The target is the bacterial probable endolytic peptidoglycan transglycosylase RlpA.

Target sequence: MRFFVLALVVGLTGCRTTRGSGDGLGEGLASFYGKELHGRPTASGEPFDKEAFTAAHRTLPFGACVLVTVLASGATVEVRVNDRGPFVAGRIIDVSEAAARTLGFIDAGVARVRLRRCD

Starting binder sequence: MKELFKKLIELAKGNPELLEKIYEAMMEYFDKHGKEISEEDKDAFYDLFAELKIFIAKLYEEQLNQ

Predicted structure:
């Protein structure tokens, strides 16, 4: 959990003007649910499954399909929104442990990502 | 300490921004002191995290459905 706080804050370059790249949902920090939350309820009523490719988002409808791309590596994964949050400033999405593992940021705990709706 | 967070949550009901700050404080407390927390109390904290998140989400949805 502590990993969420740190390392990353920076990387702002002041380029938050329109990107205009189709159905962009913005850029920001992603983190992931710890395995300790496995089996506990999400806001959709679905239990969290650390091995499913799911995510929390503040406003997207439950069931929405989102492509998450790590900016530094280009790694991309598709997740389904089944929860709300994160409620931490600067974070735009929390993904499942399985998704974070596929994206390659488990050890770092956070990554800067770009979000896009699936086609 | 868990009882203090429960009291703060009760006092902050109806204010989603304040509840978010309590959520962040709980995460920070758990990060700093997690090794000293019993397994039983850890389970209670995880339940509280999940419940608080759901409660905050419902408050924001109520505001949007005005």
């Amino acid at each position: 959990m502590r990993f969420f706080v740190l390392a990353l804050v920076v990387g702002l370059t002041g380029c938050r003007t329109t990107r205009g790249s189709g159905d962009g949902l913005g850029e920001g920090l992603a983190s992931f649910y710890g395995k300790e939350l496995h089996g506990r309820p999400t806001a959709s009523g679905e239990p969290f499954d650390k091995e499913a490719f799911t995510a929390a988002h503040r406003t997207l409808p439950f069931g929405a399909c989102v492509l998450v791309t790590v900016l530094a590596s280009g790694a991309t994964v598709e997740v389904r929104v089944n929860d709300r949050g994160p409620f931490v400033a600067g974070r735009i999405i929390d993904v499942s442990e399985a998704a974070a593992r596929t994206l390659g940021f488990i050890d770092a705990g956070v990554a800067r990502v770009r979000l896009r709706r699936c086609d | 300490m868990k009882e203090l967070f429960k009291k703060l949550i009760e006092l902050a009901k109806g204010n989603p921004e304040l509840l978010e700050k309590i959520y962040e404080a709980m995460m920070e407390y758990f990060d700093k002191h997690g090794k000293e927390i019993s397994e039983e109390d850890k389970d209670a904290f995880y339940d509280l995290f999940a419940e608080l998140k759901i409660f905050i989400a419902k408050l924001y949805e109520e505001q949007l459905n005005q």

All structures and outcomes below come from computational prediction, not measurement, and real binding may differ.

## Candidate 1

Ala57Trp, in the binder's third helix, is predicted to be damaging relative to the starting design. Tryptophan adds a large aromatic surface, but the binder has no reliable placement on the target with either residue, so contacts cannot explain the result. The starting sequence remains the working design.

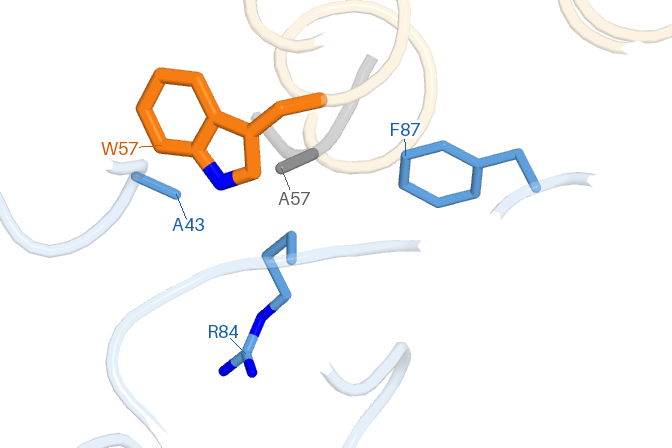
Ala57Trp near target Ala43, Arg84 and Phe87, with the old side chain in gray, the new one in orange and target residues in blue. In every panel, a dashed line is a polar contact in that particular model; some don't hold up in repeat predictions, and the text doesn't count them.

## Candidate 2

In the binder's second helix, Glu24Met is predicted to be damaging. A flexible nonpolar side chain replaces an acidic one, the binding mode remains undefined, and the mutation is dropped.

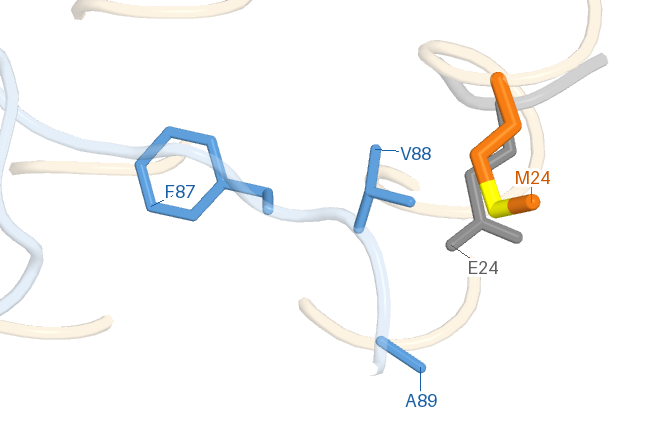
Glu24Met with target Phe87, Val88 and Ala89.

## Candidate 3

The prediction for Asp47Tyr is that it is damaging. Exchanging a third-helix carboxylate for an aromatic ring leaves the binder's position unresolved, with no dependable contacts to interpret. Asp47 stays.

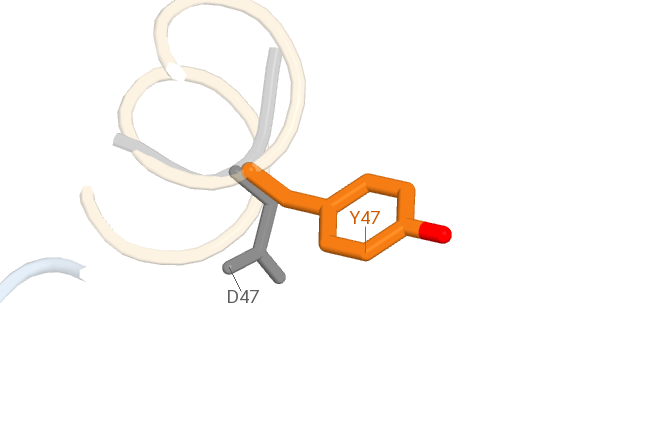
Asp47Tyr, with the old binder superposed on the new pose and no target residue near enough to draw.

## Candidate 4

Lys53Arg+Ile54Lys is predicted to be damaging. The pair keeps one positive charge on the third helix and introduces another in place of a hydrophobic side chain. No credible complex emerges, and both mutations are discarded.

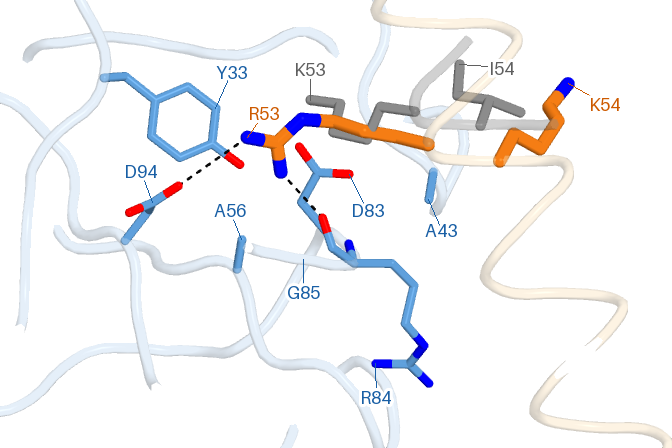
Lys53Arg+Ile54Lys with target residues including Tyr33, Ala43, Asp83 and Arg84.

## Candidate 5

Glu24Ile is predicted to be damaging and is not kept. Like methionine, the branched isoleucine removes a charge and adds nonpolar surface without settling the binder on the target.

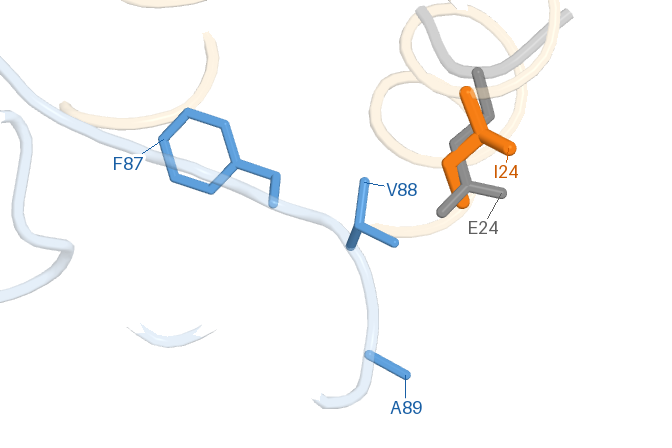
Glu24Ile with target Phe87, Val88 and Ala89.

## Candidate 6

Together, Glu24Trp+Asp47Ile are predicted to be damaging. Acidic residues on the second and third helices become hydrophobic, and the placement stays uncertain. Neither mutation is retained, and their separate effects are unknown.

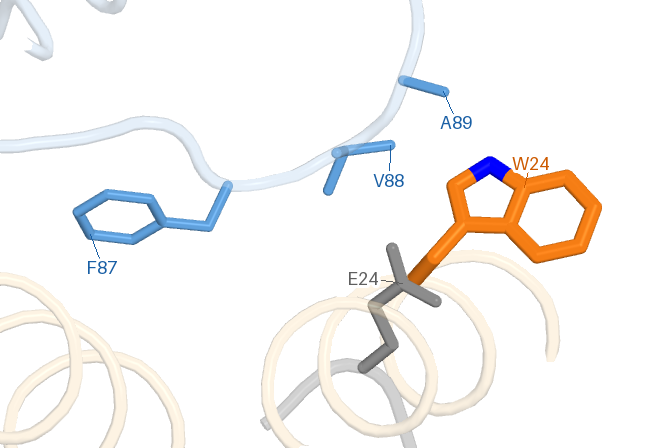
Glu24Trp with target Phe87, Val88 and Ala89.

## Candidate 7

Glu20Lys+Ala57Pro is predicted to be damaging and is set aside. It reverses a charge on the second helix and puts proline in the third. Proline generally disrupts helices and may contribute, but there is no trustworthy interface against which to judge either mutation.

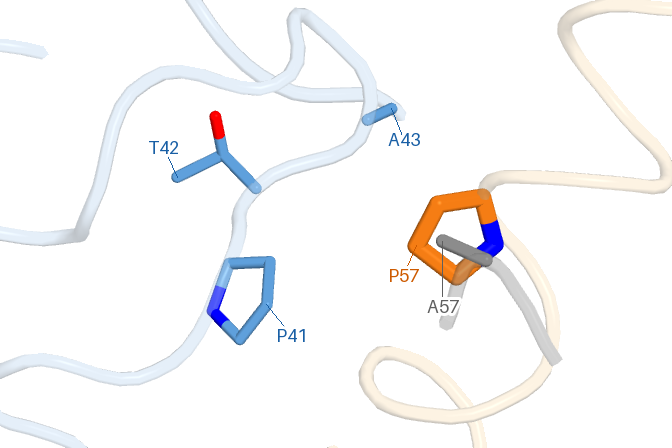
Ala57Pro near target Pro41, Thr42 and Ala43, with the old binder superposed on the new pose.

## Candidate 8

A damaging effect is predicted for Asp31Gln+Ala50Asp. The pair in effect moves a negative charge from the second helix to the third. The binder still lacks a defined site, so the cause is unclear and the working design is unchanged.

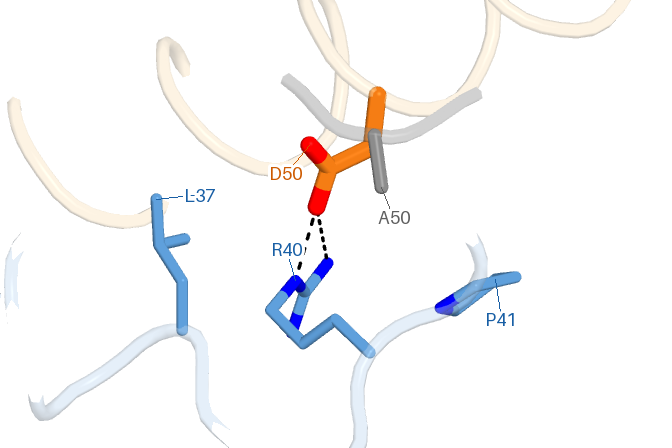
Ala50Asp with target Leu37, Arg40 and Pro41.

## Candidate 9

Tyr46Lys is predicted to be damaging. A flexible, positively charged chain replaces an aromatic ring on the third helix, again without a reliable binding mode. Tyr46 is retained.

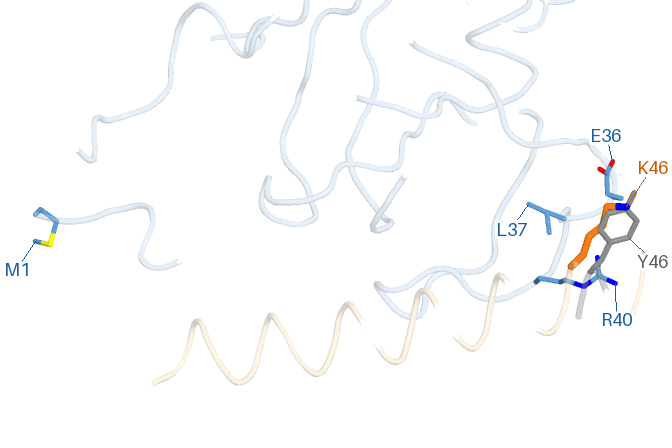
Tyr46Lys with target Glu36, Leu37 and Arg40.

## Candidate 10

Met27Glu, in the second helix, is predicted to be advantageous. The binder now adopts a well-defined position, in which Glu27 forms a salt bridge with Arg91 in a target loop. Methionine cannot make this charge pair, which plausibly helps fix the binder's orientation. This candidate becomes the working design.

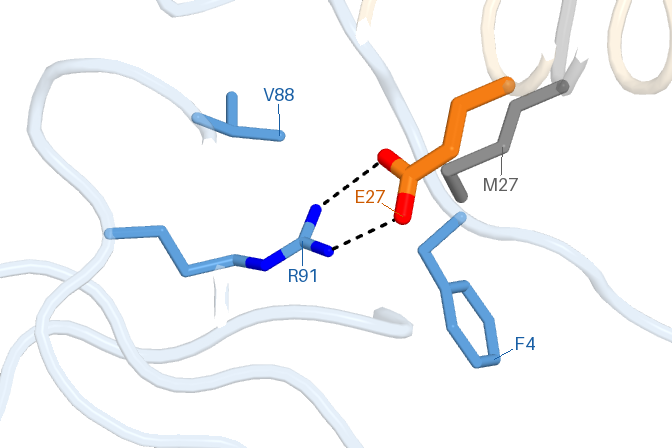
Met27Glu with target Phe4, Val88 and Arg91.

## Candidate 11

Tyr46Trp is predicted to be advantageous and is carried forward. Both rings rest against target Glu36, Leu37 and Arg40, but the larger indole may cover the leucine and the nonpolar stems of the charged residues more fully.

Nearby, binder Asp43 gains a backbone hydrogen bond to target Arg40, while binder Phe49 and Ala50 come into contact with target Leu37 and Arg40, respectively. Binder Lys53 loses its packing against target Arg84 and Phe87, suggesting a shift in how the third helix sits.

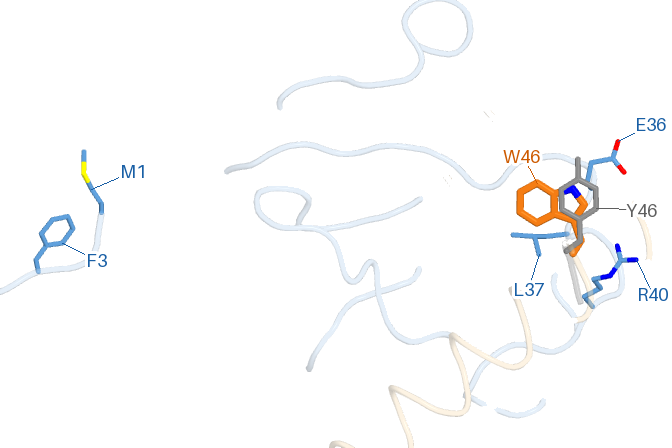
Tyr46Trp with target residues including Glu36, Leu37 and Arg40.

## Candidate 12

Trp46Tyr+Asp47Thr is predicted to be damaging. Tyr46 meets the same target residues as tryptophan, and binder Lys53 recovers its contacts with target Arg84 and Phe87, but binder Phe49 leaves target Leu37. At position 47, the salt bridge to target Arg40 becomes a hydrogen bond from neutral threonine.

The preceding candidate suggests that returning to tyrosine carries a cost, and the lost charge pairing may add to it. The working design keeps Trp46 and Asp47.

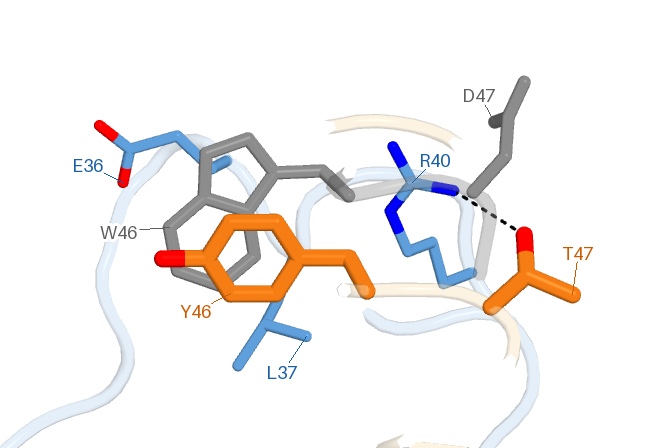
Trp46Tyr+Asp47Thr with target Glu36, Leu37 and Arg40.

## Candidate 13

An advantageous effect is predicted for Phe30Ile+Ala50Val, and both mutations join the working design. On the second helix, Phe30 only grazes target Glu36, and Ile30 makes no persistent contact. On the third, Val50 keeps alanine's contact with target Arg40 and also reaches Pro41.

The extra nonpolar packing is a plausible source of the gain, although neither mutation is tested alone. The gain comes despite the loss of binder Phe49's contact with target Leu37 and binder Lys53's hydrogen bond to target Tyr33.

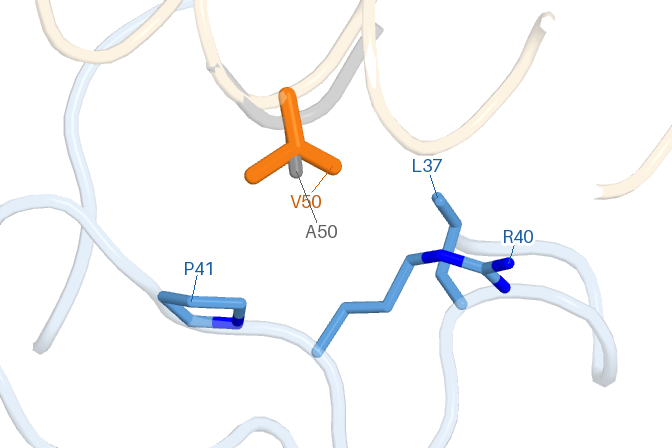
Ala50Val with target Leu37, Arg40 and Pro41.

## Candidate 14

Phe55Glu+Tyr60Arg, which replaces two third-helix aromatics with charged residues, is predicted to be advantageous and is adopted. Position 55 has no lasting target contact before or after, and Arg60 gives up tyrosine's packing against target Phe87.

Binder Glu61 gains a salt bridge with target Arg84. Meanwhile, binder Glu20 loses its salt bridge with target Arg58, and binder Tyr23 and Ile54 lose contact with target Pro86 and Pro41, respectively. The new bridge may help, but these contacts do not clearly account for the improvement.

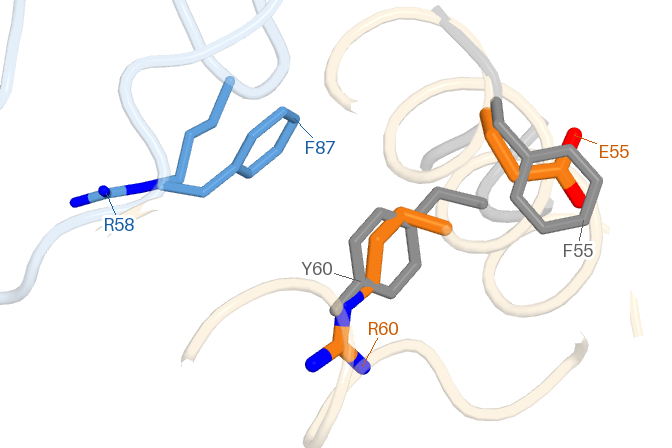
Phe55Glu+Tyr60Arg with target Arg58 and Phe87.

## Candidate 15

Glu20Asp is predicted to be damaging. Glu20, on the second helix, lies against target Phe87, whereas aspartate, one methylene shorter, only brushes the ring. Because the charge is preserved, the shorter reach is a likely cause. Glu20 stays.

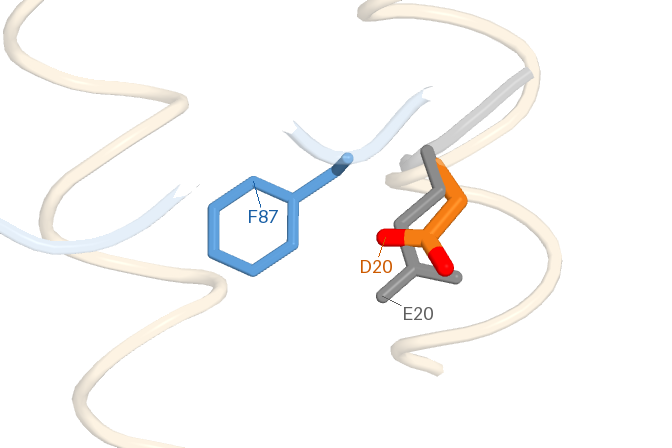
Glu20Asp with target Phe87.

## Candidate 16

Glu27Gln+Ile56Met is predicted to be severely damaging. In the working design, Glu27 pairs with target Arg91, despite lying near the like-charged Asp94, and Ile56 on the third helix contacts target Phe87. With both mutations, the binder can no longer be placed reliably.

Glutamine has glutamate's length but no charge, so loss of the salt bridge is a likely explanation, consistent with the earlier behavior of Met27. A contribution from Met56 cannot be excluded, and both mutations are rejected.

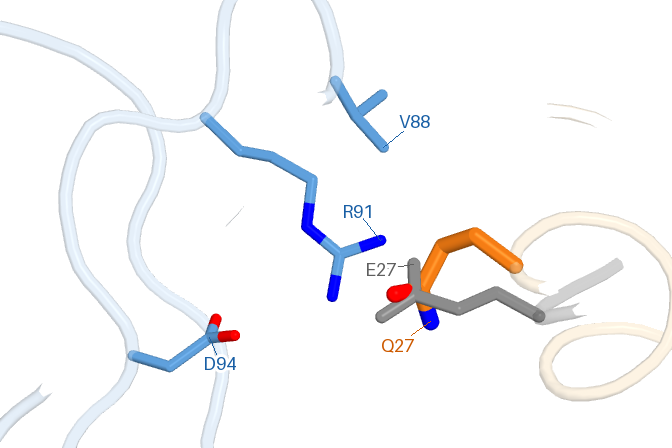
Glu27Gln with target Val88, Arg91 and Asp94.

## Candidate 17

For Glu27Asp+Ile56Leu, the predicted effect is damaging, though less so than for the previous pair. Asp27 preserves the salt bridge with target Arg91, adds contact with Val88 and no longer sits close to Asp94. Leu56, like isoleucine, touches target Phe87.

The binder holds its place, supporting the importance of an acid at position 27, but the contacts do not explain the decline. Neither mutation is kept.

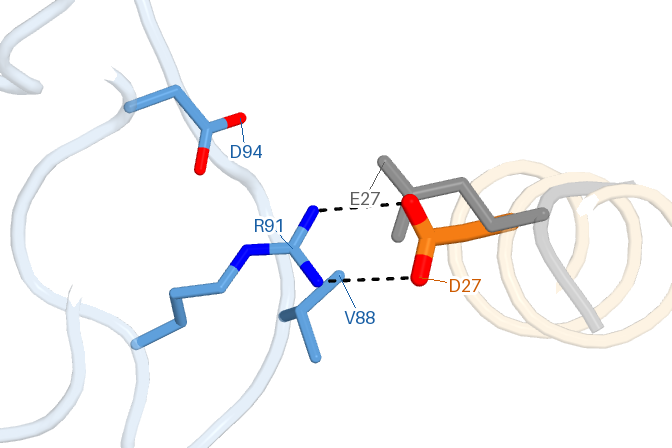
Glu27Asp with target Val88, Arg91 and Asp94.

## Candidate 18

Glu20Arg is predicted to be severely damaging and is discarded. Arginine still lies against target Phe87, but binder Asp43 loses its backbone hydrogen bond to target Arg40, and binder Lys53 loses its packing against target Asp83.

A positive charge may be poorly suited to this arginine-rich target surface and may displace the binder. Taken with the aspartate result, this suggests that position 20 benefits from both glutamate's length and its charge.

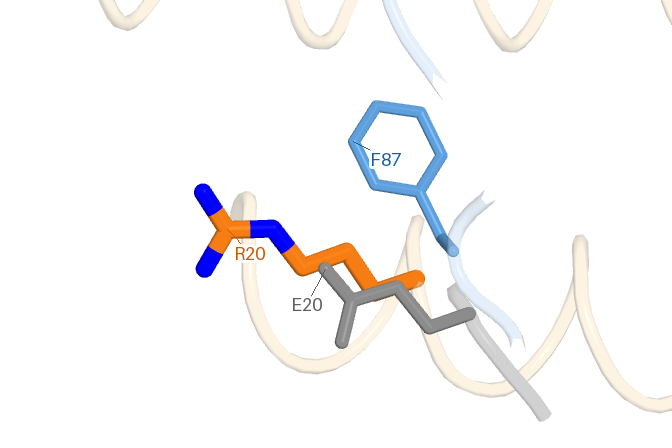
Glu20Arg with target Phe87.

## Final design

The best design is candidate 14, which carries Met27Glu+Phe30Ile+Tyr46Trp+Ala50Val+Phe55Glu+Tyr60Arg. It is predicted to be far better than the starting design and has a confidently modelled interface.

Final sequence: MKELFKKLIELAKGNPELLEKIYEAMEEYIDKHGKEISEEDKDAFWDLFVELKIEIAKLREEQLNQ

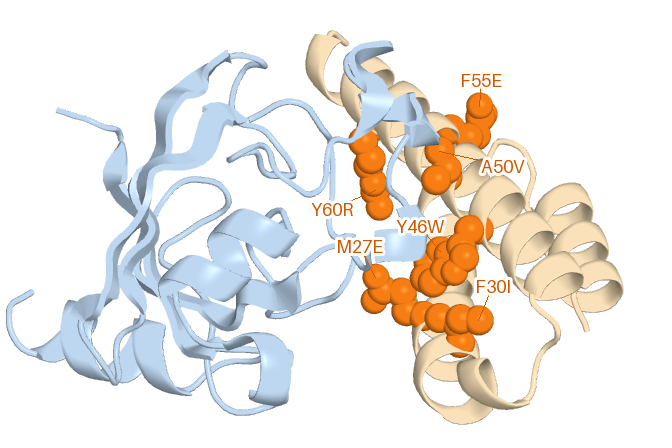
The final complex, with the target in pale blue, the binder in pale orange and side chains that differ from the start as orange spheres.

## What the predictions favor

The predictions favor acidic binder residues facing the target's arginines. The clearest case is Glu27 opposite Arg91, which accompanies the appearance of a defined binding mode. Binder Asp43 and Asp47 pair with target Arg40, and binder Glu61 with target Arg84. Binder Lys53 supplies the complementary positive charge for target Asp83.

Nonpolar packing supports these charge pairs. Along the binder's third helix, tryptophan is preferred to tyrosine at position 46, against target Glu36, Leu37 and Arg40. Val50 meets target Arg40 and Pro41, Ile54 meets Thr42 and Ala43, and Ala57 meets Arg84. The target's Phe87 and Val88 loop is covered by binder Glu20, Tyr23, Glu24 and Ile56. Several of these roles are inferred from modelled contacts without an isolating mutation.

The predictions argue against removing the negative charge at binder position 27 and against shortening Glu20 or making it positive. Losing the acid at position 47 and replacing Ile56 also fare poorly, although at the defined interface these are tested only in pairs. Added hydrophobic surface at positions 24, 47 or 57 does not establish a binding mode in the starting design, whereas one well-placed carboxylate is predicted to do so.